# Reading an antibody interface on EEF2KMT, one variant at a time

The target is the protein-lysine N-methyltransferase EEF2KMT (isoform X1) from the burying beetle Nicrophorus vespilloides, and the binder is an antibody Fv.

Target sequence: MCDKQLEVIKKQFFCGVPVTEIDWKDFLEHLSWEDQELFIQQTVDSSDNILHPLRVSYQKAFVKYVLDRLGTSEAVHDVVYNAFGRLVATPNTGDSFKHYRVSEQLNLILKENANFISEGTTGLCTWQAGIALAEWCVQNQEIFKGKTLHLAQKLRKS

Starting antibody, heavy-chain and light-chain: VH: EVQLQQSGAELVRPGASVKLSCTASGFTVTSNPMHWVKQRPEQGLEWIGRIYLRLGRIEYDPSFQGKATITADTSSNTAYLELSSLTSEDTAVYYCTRIKNRPRYLDVYWGQGTSVTVSS VL: DIQMTQSPASLSASVGETVTITCRASGNIKNFLAWYQQKQGKSPQLLVYNTNKLADGVPSRFSGSGSGTQYSLKINSLQPEDFGSYYCQHITPKGPLTFGGGTKLEVK

Computed backbone of the complex, before any changes:
Amino acid sequence: MCDKQLEVIKKQFFCGVPVTEIDWKDFLEHLSWEDQELFIQQTVDSSDNILHPLRVSYQKAFVKYVLDRLGTSEAVHDVVYNAFGRLVATPNTGDSFKHYRVSEQLNLILKENANFISEGTTGLCTWQAGIALAEWCVQNQEIFKGKTLHLAQKLRKS
Amino acid sequence: EVQLQQSGAELVRPGASVKLSCTASGFTVTSNPMHWVKQRPEQGLEWIGRIYLRLGRIEYDPSFQGKATITADTSSNTAYLELSSLTSEDTAVYYCTRIKNRPRYLDVYWGQGTSVTVSS
Amino acid sequence: DIQMTQSPASLSASVGETVTITCRASGNIKNFLAWYQQKQGKSPQLLVYNTNKLADGVPSRFSGSGSGTQYSLKINSLQPEDFGSYYCQHITPKGPLTFGGGTKLEVK
């Protein structure tokens, strides 16, 4: 398993990049069942996602994509099936989050309105807006040094 | 090229302990599960256990719990099997192997084996 | 824990014969089964994995089959180099990854 590609996929997962737009390359084609367990532990079953979950429907789509690419049950670790089953049984309600790892010391966690609907509104996409905010934070890192920022729709500056 | 090089033959007394080594080349023991297998003279293969450092996993067959201790050293790229309280039942060849189930094939590599003789 | 029962324990056959070795699992192993060949004084070598997939370089006279709890290794038209010991192993993600008791294939 390529550790460099794993970190790319993790960053894209946590900030909610659409699953088909994630830079998979050949990552899933070579993922051993031991490394499948690690992959699930570092994405949908990670403490970061448990504490500040991404939208349940996104997580379901992510694991479904992984299952479809791993093939038959002969090559799939039970942990992947268990994660999918947990997500299927989880109501798609409550708050959801996206995570932007700006640096080793700065992790932005954006809380999103559960009623936010991307109904084809031009120019608005939460993961793109989050990336733009993360780029701004990289350019202004001294303001946020050593902090985790929880942003809601009520971000106000004096 | 992938290779597993095991330590040399051991002649030990009952009640003692022995520590066998398995040094990997062509891959790292940190990111690959390492297994140990026992084969007594004229007998079959017995799975002892495995270590996978990435998951923090060390797992043993129940019949080897308390007998075997599996460790690994990332700096020397070496897995170890320690056997305690040796008896004549522990006289065997011990193999290290890398078993990794991938979506399209099974990766399996075996070391050459280490003979352990427990003699009173 | 899953136990593997392999039969026969020993088998005598002539070059050119076809032989079959069987393994029974104590629980469903979902086709996660490997077959190994071991020559005297050598390490085991993988022949078949996931029930019916041949490892690289293994002649097509070897074939595996089965499902659920019953699995077989078939060797068509035995060659002199095929004599030795054979073992099955379940390779399910959950351990222990137990072996069958083995089959010693000897020349008649």

Nothing here has been tested at the bench: the structures and the outcomes alike are computed predictions. Residues are numbered sequentially along each chain shown.

## CDR-H2, CDR-H1 and the E34–E37 helix

Could heavy-chain R57Y plus light-chain F32E weaken the interaction with the target?

Result: Yes, it likely weakens it, and the starting design remains the current lead. In CDR-H2, heavy-chain R57 forms a salt bridge with target E37. In CDR-L1, light-chain F32 rests against target E74. Neither replacement settles into a dependable position in the model. Charge offers a plausible reason: Y57 cannot pair with E37, and E32 brings a negative charge towards an acidic residue.

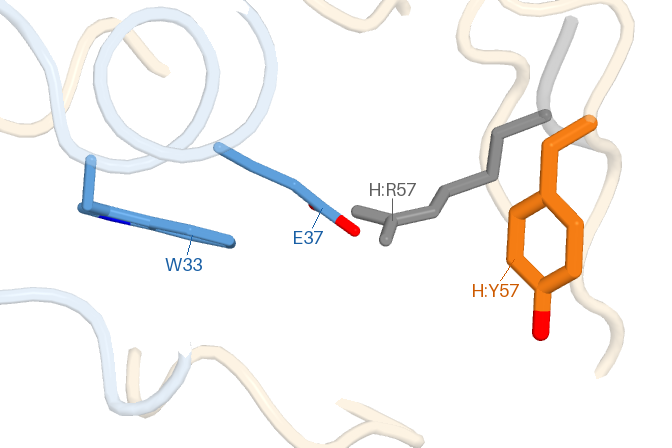
Heavy-chain R57Y laid onto the earlier design's pose, near target W33 and E37, with the old side chain in gray, the new one in orange and the target in blue. Only one of the repeated predictions is pictured each time, with dashes for its possible hydrogen bonds; some don't hold up in repeat predictions, and the text doesn't count them.

How do heavy-chain P33I and R50K alter the interaction between the binder and the target?

Result: They are expected to leave it about the same, so the current lead stays. P33, in CDR-H1, lies against target E34, and I33 does likewise. R50, at the start of CDR-H2, has no steady target contact, whereas K50 forms a salt bridge with E34. Light-chain K94 also settles against target W33. The contacts don't explain why these additions bring no predicted gain.

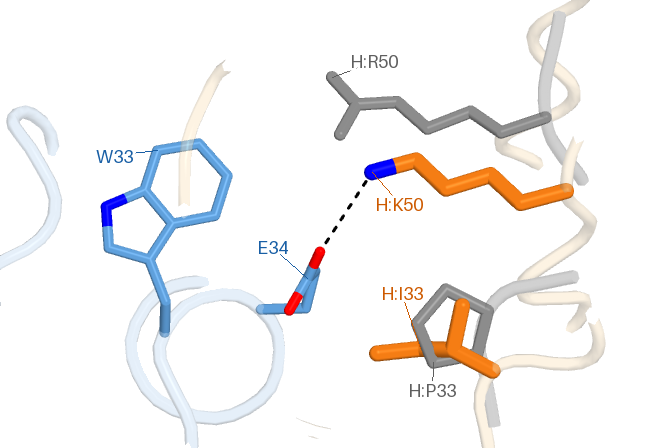
Heavy-chain P33I and R50K beside target W33 and E34.

Is heavy-chain P33T with R102V something I'd regret ordering, binding-wise?

Result: No, binding is predicted to improve, and this variant becomes the current lead. T33 keeps the contact with target E34 and adds a hydrogen bond to it. In CDR-H3, the R102 side chain had bonded to the backbone of target H30; V102 instead nestles against H30, L31 and S32. Heavy-chain K100 gives up its salt bridge with D35 and bonds to the H30 backbone, while S31 gains a hydrogen bond to D3. A likely reason is that T33 offers E34 a polar partner that proline lacks, though the two swaps can't be separated.

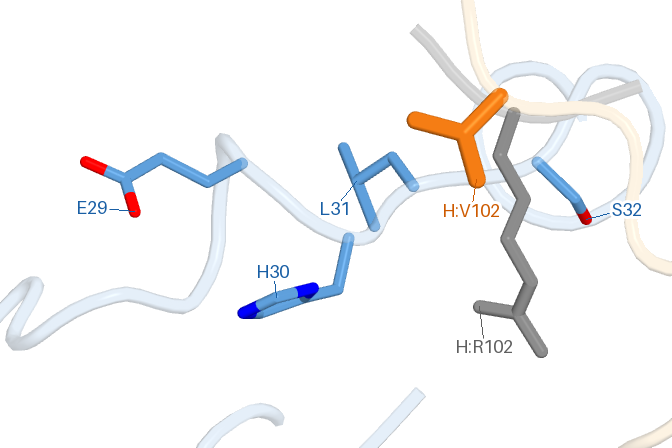
Heavy-chain R102V near target E29, H30, L31 and S32.

## The CDR-H3 tip and the H30–S32 turn

Could heavy-chain V102I plus light-chain P93N weaken the interaction?

Result: Yes, the prediction is weaker binding, and the current lead holds. I102 keeps its contact with target H30 but loses L31 and S32. In CDR-L3, N93 still sits against W33, as P93 does. Elsewhere, the heavy-chain loses the S31 bond to D3, the K100 bond to the H30 backbone and the P103 contact with A75. Isoleucine's extra bulk may fit this turn less well, but the light-chain swap could share the blame.

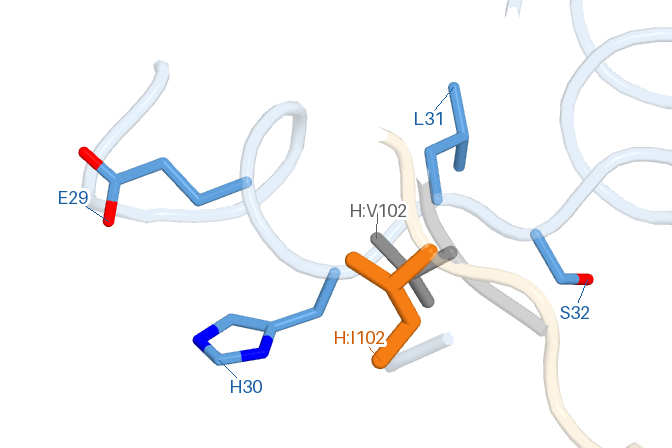
Heavy-chain V102I near target E29, H30, L31 and S32.

What do heavy-chain V102A and R104Y do to the interaction?

Result: Very little, by prediction; binding stays about the same and the current lead is unchanged. The smaller A102 reaches only target H30. Y104, also in CDR-H3, makes a side-chain hydrogen bond to the backbone of target R69, where R104 has no steady contact. Against that, N101 loses its backbone-to-backbone hydrogen bond with W33, and P103 loses A75. The new bond and the lost contacts may roughly cancel.

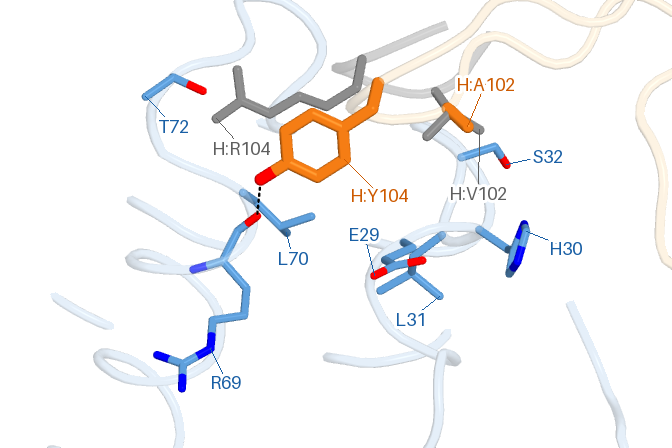
Heavy-chain V102A and R104Y near target E29, H30, L31, S32, R69, L70 and T72.

Would I regret ordering heavy-chain L55V with R104I?

Result: Probably; binding is predicted to get worse, and the current lead stays. L55, in CDR-H2, fits against target E37 and L38, while V55 only grazes E34 and L38. I104 does gain contact with E29 and H30, but S31, K100 and N101 lose their hydrogen bonds to D3, H30 and W33. Valine is shorter than leucine, which may explain the thinner contact at 55; the wider losses can't be assigned to either swap.

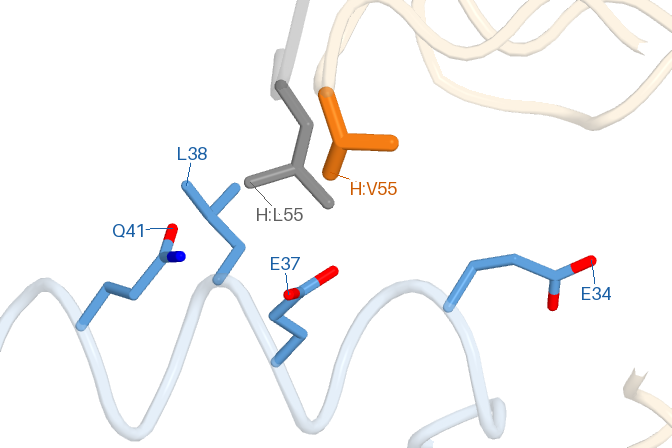
Heavy-chain L55V near target E34, E37, L38 and Q41.

## CDR-H2 and the acidic surface from D3 to E37

Could heavy-chain S31Y plus Y52N weaken the interaction?

Result: Yes, and by a wide margin in the prediction; the current lead is kept. In CDR-H1, S31 hydrogen-bonds to target D3. In CDR-H2, Y52 covers E34 and hydrogen-bonds to D35. With both changed, the model no longer places either residue reliably. Asparagine lacks tyrosine's broad aromatic face, a likely cost at 52, though the bulkier Y31 may also contribute.

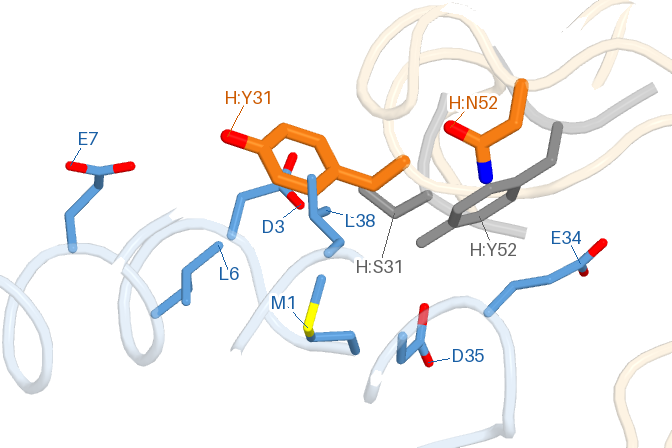
Heavy-chain S31Y and Y52N near target M1, D3, L6, E7, E34, D35 and L38.

How do heavy-chain R57L and Y105R change the interaction?

Result: It is expected to be greatly diminished, so the current lead stands. R57 makes a salt bridge with target E37, and Y105, in CDR-H3, both touches and hydrogen-bonds to H30. The model gives no trustworthy placement for L57 or R105. Leucine has no charge to offer E37, which is one probable cause, but the pair was changed together.

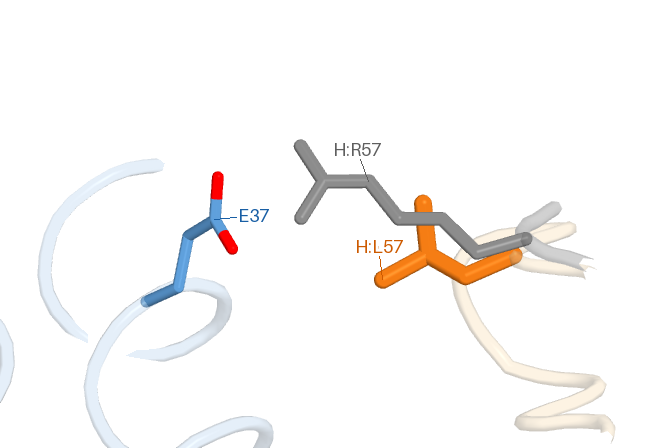
Heavy-chain R57L laid onto the earlier design's pose, near target E37.

Is heavy-chain R54I with N101S one I'd regret ordering?

Result: Most likely; predicted binding is far worse, and the current lead remains. R54, in CDR-H2, pairs with target D3 through a salt bridge and lies along L38. N101, in CDR-H3, holds W33 by a backbone-to-backbone hydrogen bond. Neither new residue has a dependable modelled position. Isoleucine could still offer L38 a greasy surface, but it cannot answer the charge on D3, which may matter here.

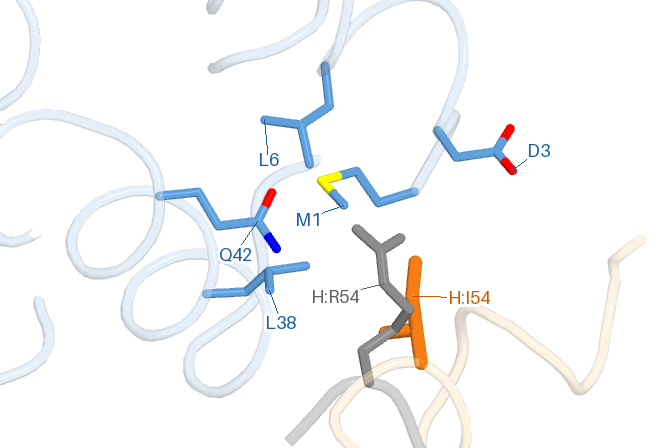
Heavy-chain R54I near target M1, D3, L6, L38 and Q42.

Could heavy-chain L55F plus R104V weaken the interaction?

Result: Yes, strongly, according to the prediction, and the current lead carries on. L55 sits against target E37 and L38, while R104 has no steady contact to lose. The modelled interface becomes unreliable at both positions. Phenylalanine is larger than leucine and may be too big for this spot, although the swap at 104 leaves that unproven.

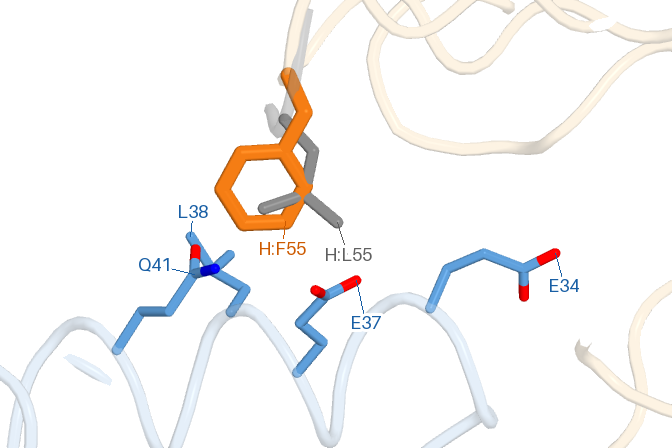
Heavy-chain L55F near target E34, E37, L38 and Q41.

What is the effect of heavy-chain R54K and Y105R on the interaction?

Result: It is predicted to be diminished, and the current lead is retained. K54 preserves both the salt bridge with target D3 and the contact with L38. R105, however, loses the contact and hydrogen bond that Y105 makes with H30. K100 also drops its bond to the H30 backbone and moves against S32. Since K54 keeps its partners, the loss of tyrosine at 105 is the likelier cause, though not an isolated one.

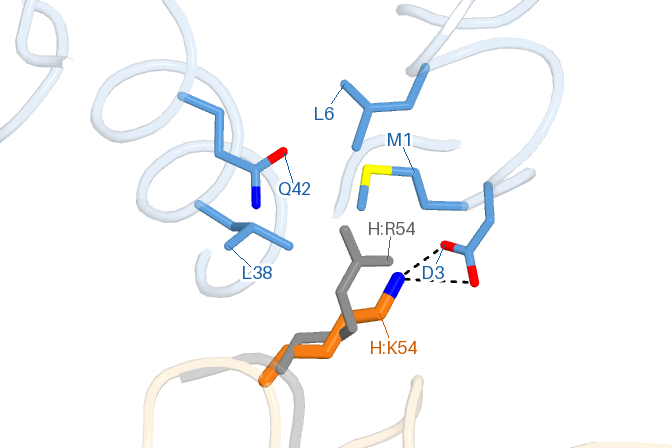
Heavy-chain R54K near target M1, D3, L6, L38 and Q42.

## Heavy-chain position 101, beside W33 and A75

Would I regret ordering heavy-chain N101F with light-chain F32P?

Result: No, this one is predicted to bind better, and it becomes the current lead. F101 keeps the backbone-to-backbone hydrogen bond with target W33 and adds contact with A75. On the light-chain, P32 only brushes E74, where F32 had covered E74 and A75. Heavy-chain R57 shifts its salt bridge from E37 to E34 and lies against W33, while S31 loses D3. The larger, greasier side chain at 101 may account for the gain, but the light-chain swap came with it.

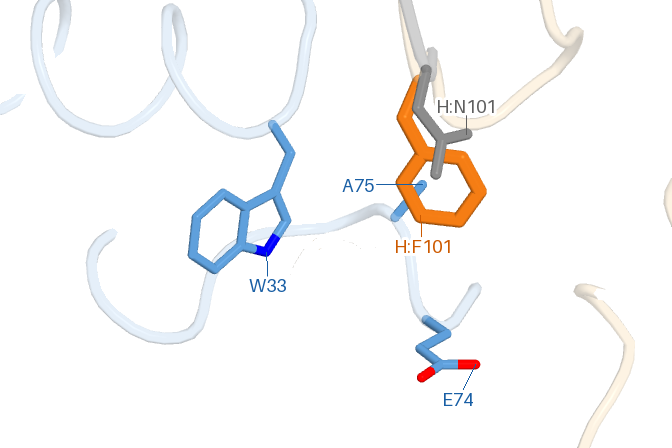
Heavy-chain N101F near target W33, E74 and A75.

Could heavy-chain Y52E plus F101W weaken the interaction?

Result: Yes, by a large predicted margin; the current lead is untouched. Y52 covers target E34 and hydrogen-bonds to D35, while F101 holds W33 and touches A75. Neither E52 nor W101 is placed with any assurance. A glutamate at 52 would face two acidic residues, so charge repulsion is a reasonable suspect, with W101 as a possible accomplice.

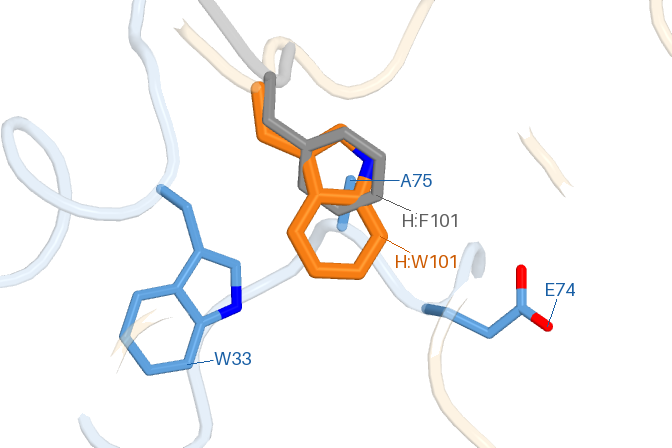
Heavy-chain F101W near target W33, E74 and A75.

How do heavy-chain F101W and V102Q alter the interaction?

Result: They are predicted to diminish it severely, so the current lead stays put. W101 retains the backbone-to-backbone bond with target W33, but its side chain rests on W33 instead of A75. Q102 makes only faint contact with E29, H30, L31 and S32, where V102 sits firmly against the last three. R57 returns to E37, giving up E34 and W33. Glutamine is more polar than valine and may suit this turn less well, though W101 could be equally responsible.

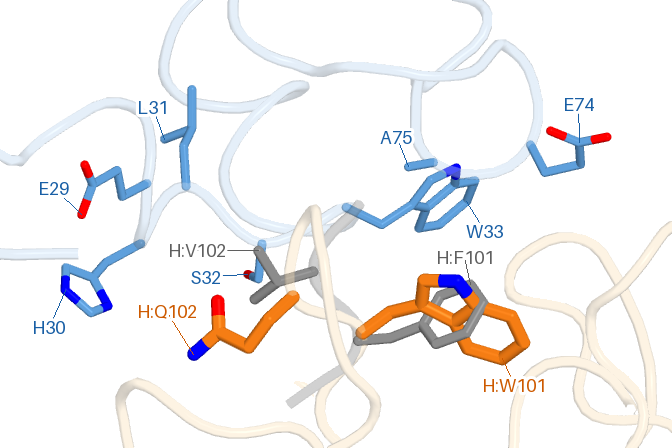
Heavy-chain V102Q and F101W near target E29, H30, L31, S32, W33, E74 and A75.

## The CDR-H1 edge at D3

Is heavy-chain S31N with light-chain I91T something I'd regret ordering?

Result: No, binding is expected to improve, and this variant becomes the current lead. In CDR-H1, S31 had only glancing contact with target M1 and D35, while N31 hydrogen-bonds to D3. In CDR-L3, position 91 has no steady target contact before or after. Light-chain K94 loses a salt bridge with D78. Asparagine's longer polar side chain may reach D3 better than serine's, but an indirect effect of T91 can't be excluded.

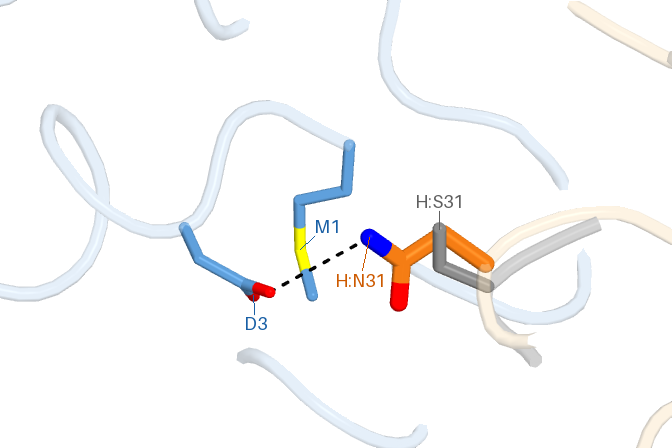
Heavy-chain S31N near target M1 and D3.

Could heavy-chain N31R plus light-chain K94H weaken the interaction?

Result: Yes, it probably does, on the prediction, and the current lead is kept. R31 replaces the hydrogen bond to target D3 with a salt bridge and closer contact. H94, in CDR-L3, still lies against W33, as K94 does. The one listed loss is between heavy-chain L55 and L38. These contacts don't account for the result, since the charge match at D3 looks favorable.

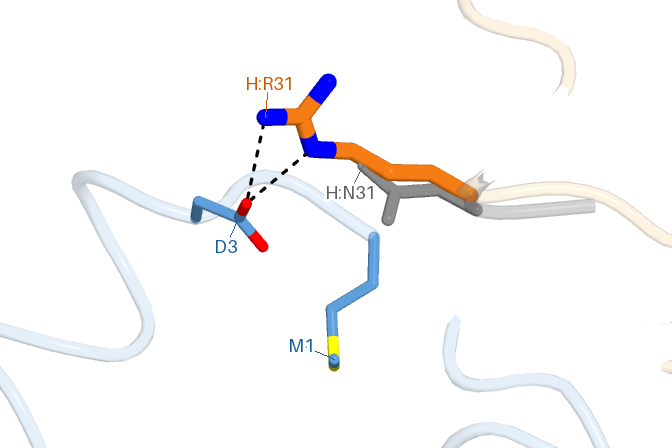
Heavy-chain N31R near target M1 and D3.

## The whole complex

The best design overall is the one that gained heavy-chain S31N and light-chain I91T. It also carries heavy-chain P33T, N101F and R102V, and light-chain F32P. It is predicted to bind far better than the starting antibody.

Final antibody, heavy-chain and light-chain: VH: EVQLQQSGAELVRPGASVKLSCTASGFTVTNNTMHWVKQRPEQGLEWIGRIYLRLGRIEYDPSFQGKATITADTSSNTAYLELSSLTSEDTAVYYCTRIKFVPRYLDVYWGQGTSVTVSS VL: DIQMTQSPASLSASVGETVTITCRASGNIKNPLAWYQQKQGKSPQLLVYNTNKLADGVPSRFSGSGSGTQYSLKINSLQPEDFGSYYCQHTTPKGPLTFGGGTKLEVK

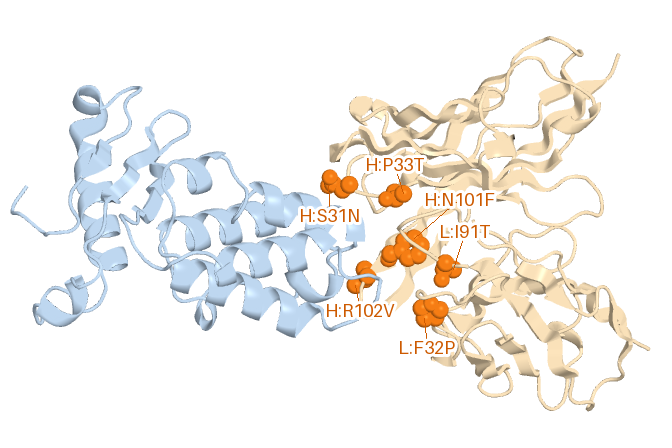
The final complex, with the target in pale blue, the binder in pale orange and the side chains that differ from the start as orange spheres.

## What this target wants from a binder

The predictions favor a heavy-chain that answers the acidic surface of D3, E34, D35 and E37. In CDR-H2, they favor arginine at 57, where tyrosine and leucine both appeared in losing variants, and a positive charge at 54. Lysine there kept arginine's contacts, but in a variant that lost overall. Y52 looks worth keeping, since asparagine and glutamate each came with a steep predicted drop. L55 seems to need its own size: the valine and phenylalanine variants both fell short, each alongside a change at 104.

In CDR-H1, a modest polar side chain is favored at both positions: N31 for D3 and T33 for E34. Charge alone is not enough at 31, as the arginine variant shows.

In CDR-H3, the predictions favor F101 near W33 and A75, V102 against the H30 turn, and Y105 on H30. Tryptophan at 101 and arginine at 105 each appeared in two losing variants. At 102, alanine roughly held level, while isoleucine and glutamine came with losses. Position 104 gives no clear lesson.

The light-chain plays a smaller part, with P93 and K94 lying against W33. What to avoid, most plainly, is adding negative charge that faces the target's acids. Most swaps were tested in pairs, so these remain leanings, not rules.